# Designing a nanobody against a Chitinophaga AMP-binding protein

The target is an AMP-binding protein from Chitinophaga sp. GbtcB8, possibly just one domain of it.

Target sequence: MLTYRQLDEHANRLAHYLQTKYSVGNGVLVGIFQERSEWQVISILGIMKAGAAYVPVDPAYPQERIRYILSDSDLRVLLDEAALSQFREELADYPVTALPRTLQPD

Starting nanobody: EVQLQASGGGLVQAGGSLRLSCAASRSIPNIIEEGWYRQAPGKQRELVASIDMLDDTNYPDSVKGRFAISRDNAENTVYLQMNSLKPEDTAVYYCNTVLLGRREFWGQGTQVTVSS

Computed backbone of the complex, before any changes:
């Protein structure tokens, strides 16, 4: 179980990770394909902190809906369990501080 | 960089079985499809099995019912079980991983030779 501070710190790290690894920023869509957990919350917060929008892809959706979202939504990256596992292995490489306000809308 | 290592090929008599393995050097996020292809001398590379991220599989008629693709996400490995092998299955077999955004990785081939 994570405290509110720990959730915020992880979300900041995720935002840096998304920006660095996947060039995530304004105008970018990031999918979330995860079961409900604290990491889903971290993902939502991290995506928003990176200046991007999230697209929920619930594993419980019908398969055809999942395929449609993945084919139609132009996602830069999908935060699935494999992506989260890789991020958690690299967690310490990213700052806990919020991103600078350089990701302004057009 | 992620590397795919294909193995399990060899010489087998017609009617025999082989199991090919394709191991990734590490976990690969955002896989949308994994597959096995084969290429016989003088022929174009052709699909023999694929599995997508939702576990939907696809096989051409030439191998349907004889070949089965599966994966083990914990081992970062995709398998091709080949049963009832025929001489026309003789080829170099390649594994392939397709990511979101259409980036692809290919393994080095493994030779399968089926003697009559």
């Amino acid at each position: 179980m994570l405290t509110y501070r720990q959730l915020d710190e992880h979300a900041n790290r995720l935002a840096h990770y998304l920006q660095t690894k996947y060039s995530v920023g304004n105008g970018v869509l990031v999918g979330i394909f995860q079961e409900r957990s604290e990491w889903q919350v971290i993902s939502i917060l991290g995506i928003m902190k990176a200046g991007a929008a999230y697209v929920p892809v619930d594993p419980a959706y019908p398969q055809e809906r999942i395929r449609y979202i993945l084919s139609d939504s132009d996602l830069r990256v999908l935060l699935d369990e494999a992506a989260l596992s890789q991020f958690r292995e690299e967690l310490a490489d990213y700052p806990v501080t919020a991103l600078p306000r350089t990701l302004q809308p057009d | 960089e992620v590397q795919l290592q294909a193995s399990g090929g060899g010489l087998v008599q017609a009617g025999g079985s082989l199991r090919l393995s394709c191991a990734a050097s590490r976990s690969i996020p955002n896989i949308i499809e994994e597959g096995w292809y084969r290429q016989a001398p003088g022929k174009q590379r052709e699909l023999v099995a694929s599995i997508d991220m939702l576990d939907d599989t696809n096989y051409p008629d030439s191998v349907k019912g004889r070949f089965a693709i599966s994966r083990d996400n914990a081992e970062n490995t995709v398998y091709l079980q080949m049963n009832s092998l025929k001489p026309e299955d003789t080829a170099v077999y390649y594994c392939n991983t397709v990511l979101l955004g259409r980036r692809e990785f290919w393994g080095q081939g493994t030779q399968v030779t089926v003697s009559s």

The target's site combines helix residues, including Gln63, Ile66, Leu70, Ala83 and Gln86, with loop residues, including Phe33, Pro59, Tyr61 and most of Asp74 to Asp80. Numbering is sequential along each chain and follows no antibody scheme.

All structures and binding effects here come from computation, not measurement. Each variant is made from and compared with the reference, the best design so far.

## 1. N30S/G101Q

Does N30S/G101Q make the starting nanobody less effective at binding? No, it is predicted to be far more effective and becomes the reference.

In CDR1, Ser30 keeps asparagine's packing against target Leu78 and its hydrogen bond to that residue's backbone, while its own backbone gains a bond to target Asp80. In CDR3, Gln101 bonds to the backbone of target Leu75, where glycine had no stable contact. Either mutation could explain the gain.

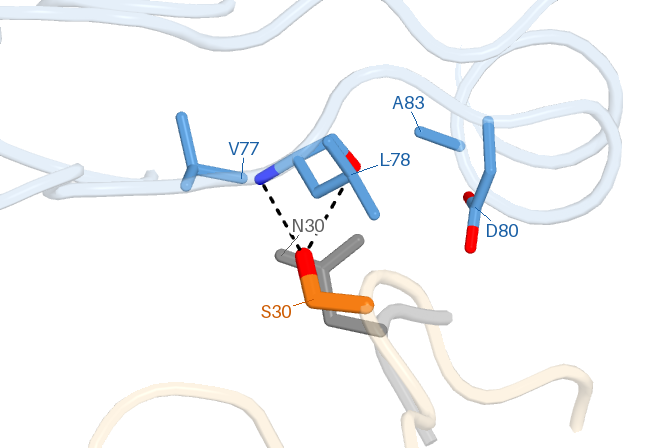
N30S beside target Val77, Leu78, Asp80 and Ala83, with the old side chain gray, the new one orange and target residues blue. Each close-up shows one of several predicted models, with close polar atoms joined by dashes; the text follows the consensus of the predictions, so the two can differ.

## 2. R26M/P29E

Is R26M/P29E expected to increase affinity? No, a large decrease is expected, so the reference stays.

The binder's Arg26 sits near the like-charged target Lys21, and its Pro29 rests against target Ala83 and Gln86. The variant cannot be placed reliably on the target, so its contacts offer no explanation.

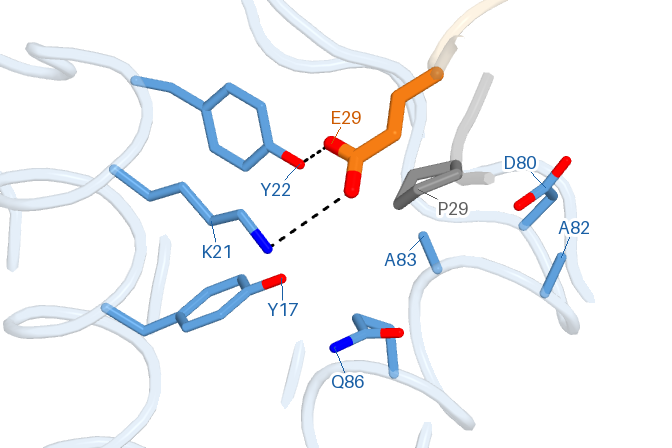
P29E near target Tyr22, Asp80, Ala83 and Gln86.

## 3. I28F/D56E

What is the call on I28F/D56E: keep, cut or indifferent? Cut; predicted binding worsens greatly.

In the reference, Ile28 grazes target Ala82, and Asp56 of CDR2 forms a salt bridge with target Arg67. No dependable complex emerges for the variant. Since glutamate preserves the charge, the bulky phenylalanine is the likelier suspect.

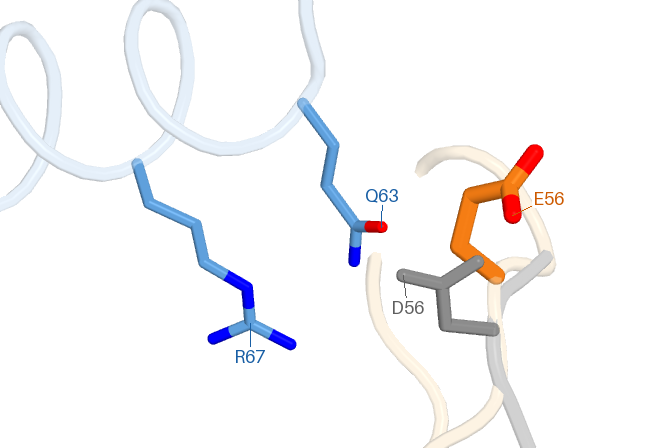
D56E near target Gln63 and Arg67.

## 4. S27D/P29V

True or false: S27D/P29V would outperform the reference. False; it is predicted to fall far short and is dropped.

Binder position 27 trades packing on target Ala82 for a glancing contact with Gln86. Val29 lies against target Tyr22 and Ala83 instead of Ala83 and Gln86. The neighbouring Ser30 loses its packing on target Leu78 and its bond to Asp80, suggesting that CDR1 sits less well.

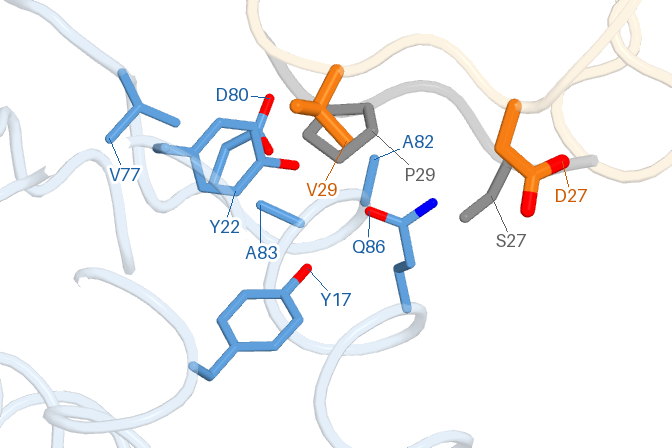
S27D/P29V near target Tyr22, Ala82, Ala83 and Gln86.

## 5. L100V

In short, what is the expected effect of L100V? It is expected to enhance binding, and this variant becomes the reference.

CDR3's Leu100 touches target Leu75 and Val77, whereas valine here touches only Val77. The binder's Gln101 now packs against target Leu75 instead of bonding to its backbone. A shorter hydrophobic side chain may fit this loop more comfortably.

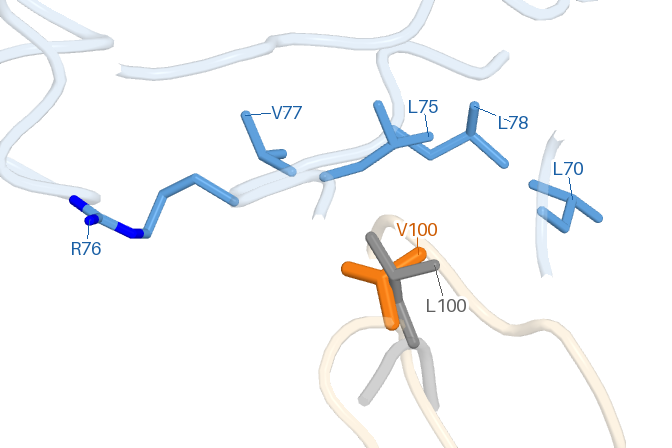
L100V near target Leu70, Leu75, Val77 and Leu78.

## 6. P29I

Does P29I render the binder less effective? Yes, predicted binding is weaker, and proline stays.

Isoleucine keeps proline's contacts and adds target Tyr22. However, the binder's Ser30 loses its Leu78 packing and Asp80 bond on the target, and its Val100 leaves target Val77. Proline's ring restricts the backbone, which may hold CDR1 in a useful shape.

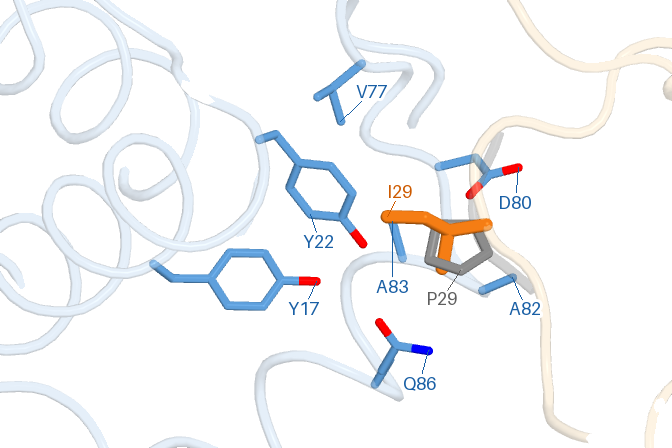
P29I near target Tyr22, Ala83 and Gln86.

## 7. S30G

Is S30G expected to increase affinity? No, a decrease is expected, so serine is retained.

Glycine preserves the backbone bond to target Asp80 but has no side chain to pack against target Leu78 or bond to its backbone. Those two interactions appear to be worth keeping.

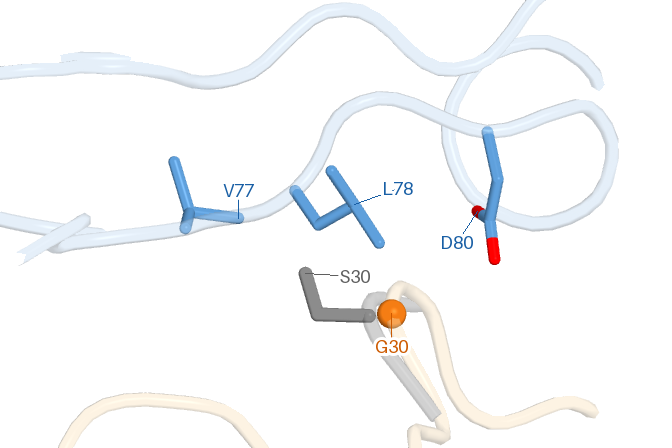
S30G near target Val77, Leu78 and Asp80.

## 8. S30N

Keep, cut or indifferent on S30N? Cut; modelled binding worsens sharply.

Asparagine still bonds to the backbone of target Leu78 and packs against Val77 and Leu78, but the Asp80 bond disappears and CDR3's contacts rearrange. This reversion isolates position 30, suggesting that serine's small size lets the binder's backbone approach the target.

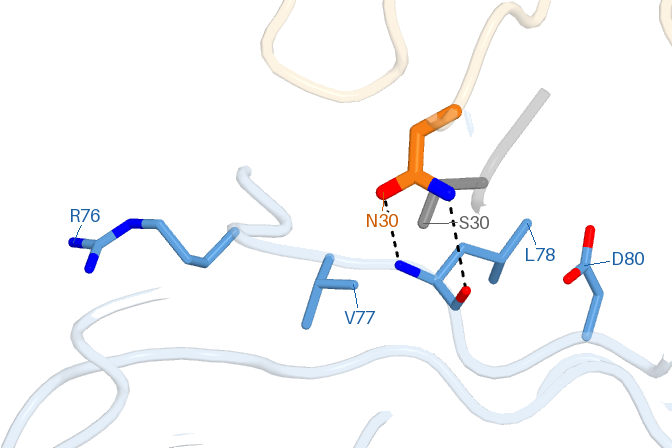
S30N near target Arg76, Val77, Leu78 and Asp80.

## 9. S27P/P29V

True or false: S27P/P29V would bind better than the reference. False; it is predicted to underperform and is set aside.

Binder position 27 makes only faint contact before and after, while Val29 adds target Tyr22. Once more, Ser30 loses its packing on target Leu78 and its bond to Asp80. A proline at 27 apparently cannot stand in for the one at 29.

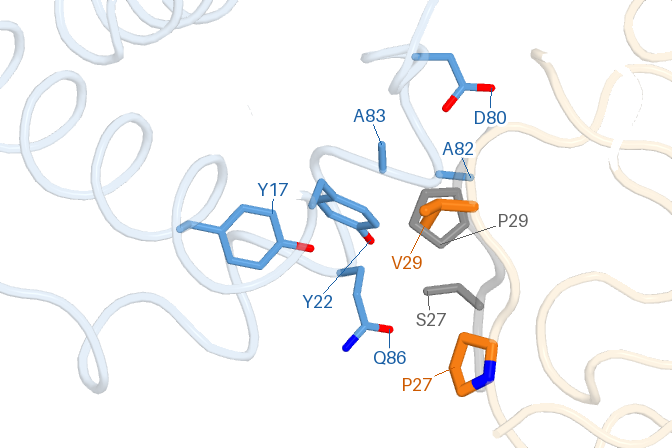
S27P/P29V near target Tyr22, Ala82, Ala83 and Gln86.

## 10. R26S/D56E

What effect should R26S/D56E have on binding? Essentially none is expected, and the reference stands.

Ser26 removes the positive charge near target Lys21 without making a stable contact, and Glu56 preserves the salt bridge to target Arg67. This tolerance of D56E points further toward I28F as the trouble in variant 3.

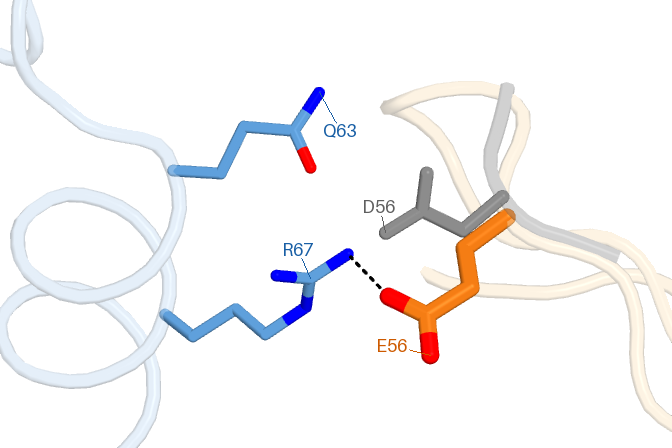
D56E near target Gln63 and Arg67.

## 11. R26N

Does R26N make the binder less effective? No, it is predicted to be about equally effective and is not adopted.

Asparagine, like serine, finds no lasting partner. Any repulsion between binder Arg26 and target Lys21 seems to cost little.

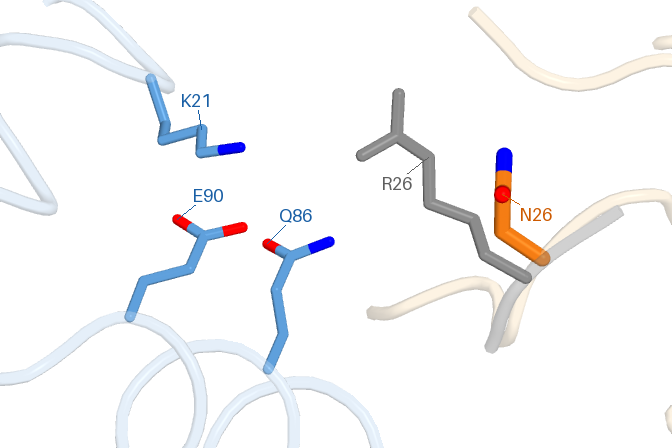
R26N near target Lys21, Gln86 and Glu90.

## 12. L54Q/V100Y

Is L54Q/V100Y expected to raise affinity? No, a steep fall is expected, leaving the reference unchanged.

The binder's Leu54 lies against target Phe33, Gln63, Ile66 and Arg67, and its Val100 against target Val77. The variant has no trustworthy binding geometry, so contacts cannot distinguish added polarity at 54 from added bulk at 100.

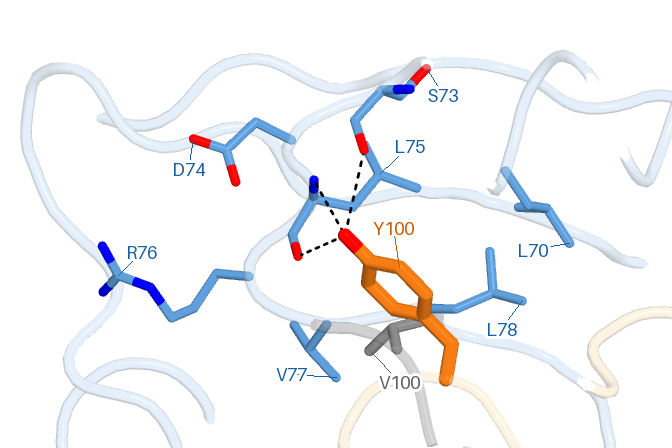
V100Y near target Leu70, Leu75 and Val77.

## 13. L54Q/D56Y

What is the call on L54Q/D56Y: keep, cut or indifferent? Keep; predicted binding improves, making this the reference.

Gln54 still touches target Ile66, and its amide bonds to the backbones of target Pro59 and Tyr61, which leucine's side chain cannot do. Tyr56 packs against target Gln63. Binder positions 52 and 56 both give up salt bridges to target Arg67, with Asp52 bonding to target Gln63 instead. The binder's Met53 moves from target Leu70 to Ile66, and its Ile32 takes up the Leu70 contact.

Neither mutation can claim the gain alone, but V100Y now looks the likelier problem in variant 12.

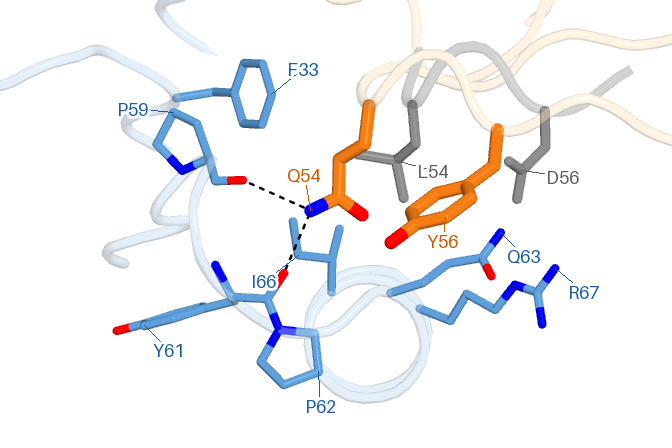
L54Q/D56Y near target Pro59, Tyr61, Gln63, Ile66 and Arg67.

## 14. P29K

True or false: P29K would outperform the reference. False; predicted binding is far weaker, so proline remains.

Lysine only brushes target Tyr22 and Gln86, giving up proline's snug contacts. Binder Ser30 again loses its packing on target Leu78 and its bond to Asp80. New salt bridges from binder Glu33 and Arg102 to target Arg67 and Asp72, respectively, evidently do not compensate.

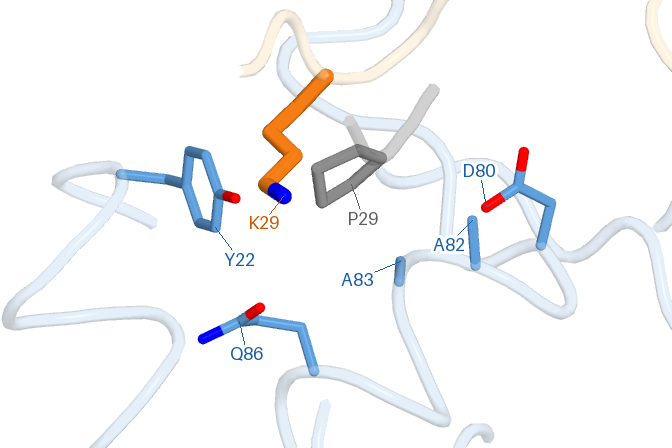
P29K near target Tyr22, Ala83 and Gln86.

## 15. I31L

Briefly, what should I31L do to binding? No real effect is expected, and the reference is kept.

Both side chains merely skim target Asp80, with leucine also grazing Leu78. Binder Gln101 loses its bond to target Asp74 and its packing on Leu75, suggesting those contacts are dispensable.

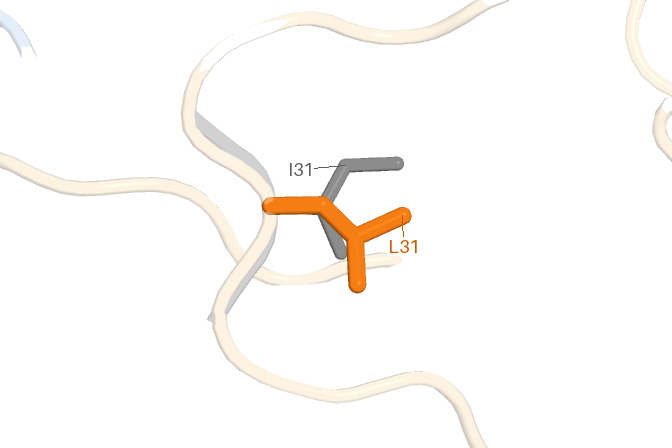
I31L, with no target residue close enough to be drawn.

## 16. S30N/Q54L

Does S30N/Q54L render the binder less effective? Yes, far less by prediction, and it is discarded.

Asn30 loses the bond to target Asp80. Leu54 packs against target Phe33 and Gln63 but forfeits the bonds to Pro59 and Tyr61. The nanobody shifts, taking its Pro29 off target Ala83 and its Val100 off target Val77. S30N is damaging alone in variant 8, so Q54L's share is unclear.

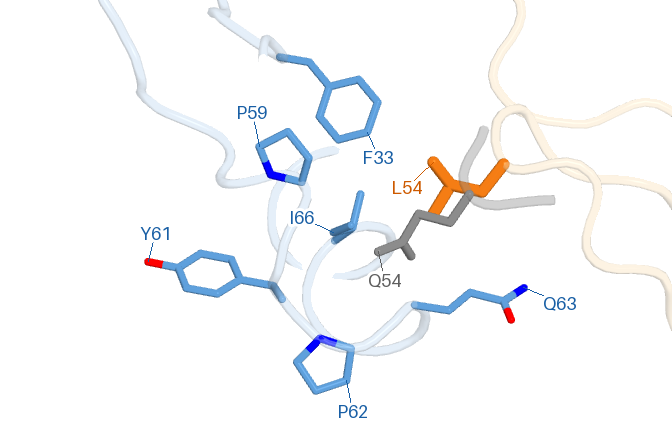
Q54L near target Phe33, Pro59, Tyr61 and Gln63.

## 17. P29H/Q54M

Is P29H/Q54M expected to increase affinity? No, a large decrease is expected, and the reference holds.

His29 touches target Gln86 but not Ala83. Met54 packs against target Phe33, Gln63 and Ile66 without glutamine's hydrogen bonds. Binder Ser30 also loses its bond to target Asp80, echoing other Pro29 replacements, though either mutation may contribute.

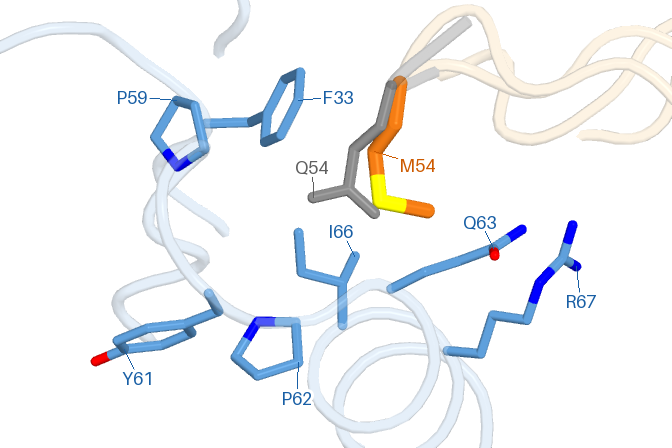
Q54M near target Phe33, Pro59, Tyr61, Gln63 and Ile66.

## 18. Y56N

Keep, cut or indifferent on Y56N? Indifferent; predicted binding is flat, and tyrosine stays.

Asparagine rests against target Gln63 as tyrosine does, so the aromatic ring seems unnecessary. Binder Gln101 loses its bond to target Asp74, again without evident cost.

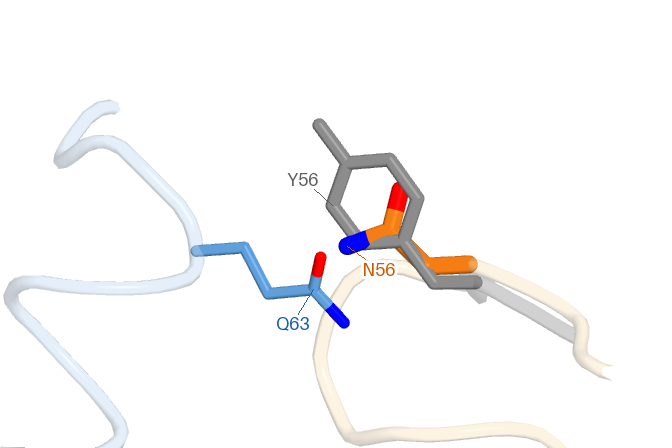
Y56N beside target Gln63.

## What this target wants from a binder

The best design is variant 13, which carries N30S/L54Q/D56Y/L100V/G101Q. Its interface is confidently modelled, and it is predicted to bind far better than the start.

Final sequence: EVQLQASGGGLVQAGGSLRLSCAASRSIPSIIEEGWYRQAPGKQRELVASIDMQDYTNYPDSVKGRFAISRDNAENTVYLQMNSLKPEDTAVYYCNTVLVQRREFWGQGTQVTVSS

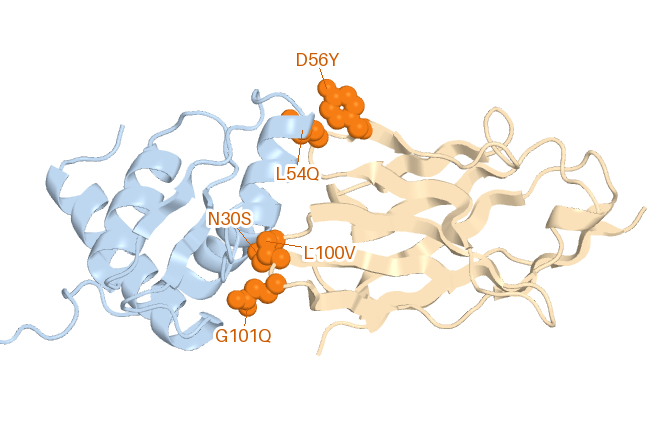
The final complex, with the target pale blue, the binder pale orange and side chains that differ from the start as orange spheres.

In CDR1, the predictions favor rigid Pro29 against target Ala83 and Gln86, followed by small, polar Ser30 bonding to target Leu78 and Asp80. In CDR3, they favor compact, hydrophobic Val100 against target Val77 and, in the final model, Leu75.

In CDR2, they favor hydrogen-bonding Gln54 at the backbones of target Pro59 and Tyr61, together with neutral tyrosine or asparagine at 56, while Met53 lies against target Phe33 and Ile66. Binder positions 26 and 31 appear tolerant, and Gln101's own contribution is unproven.

The predictions argue against replacing the binder's Pro29, against glycine or asparagine at 30 and, less certainly, against bulky aromatics at 28 or 100.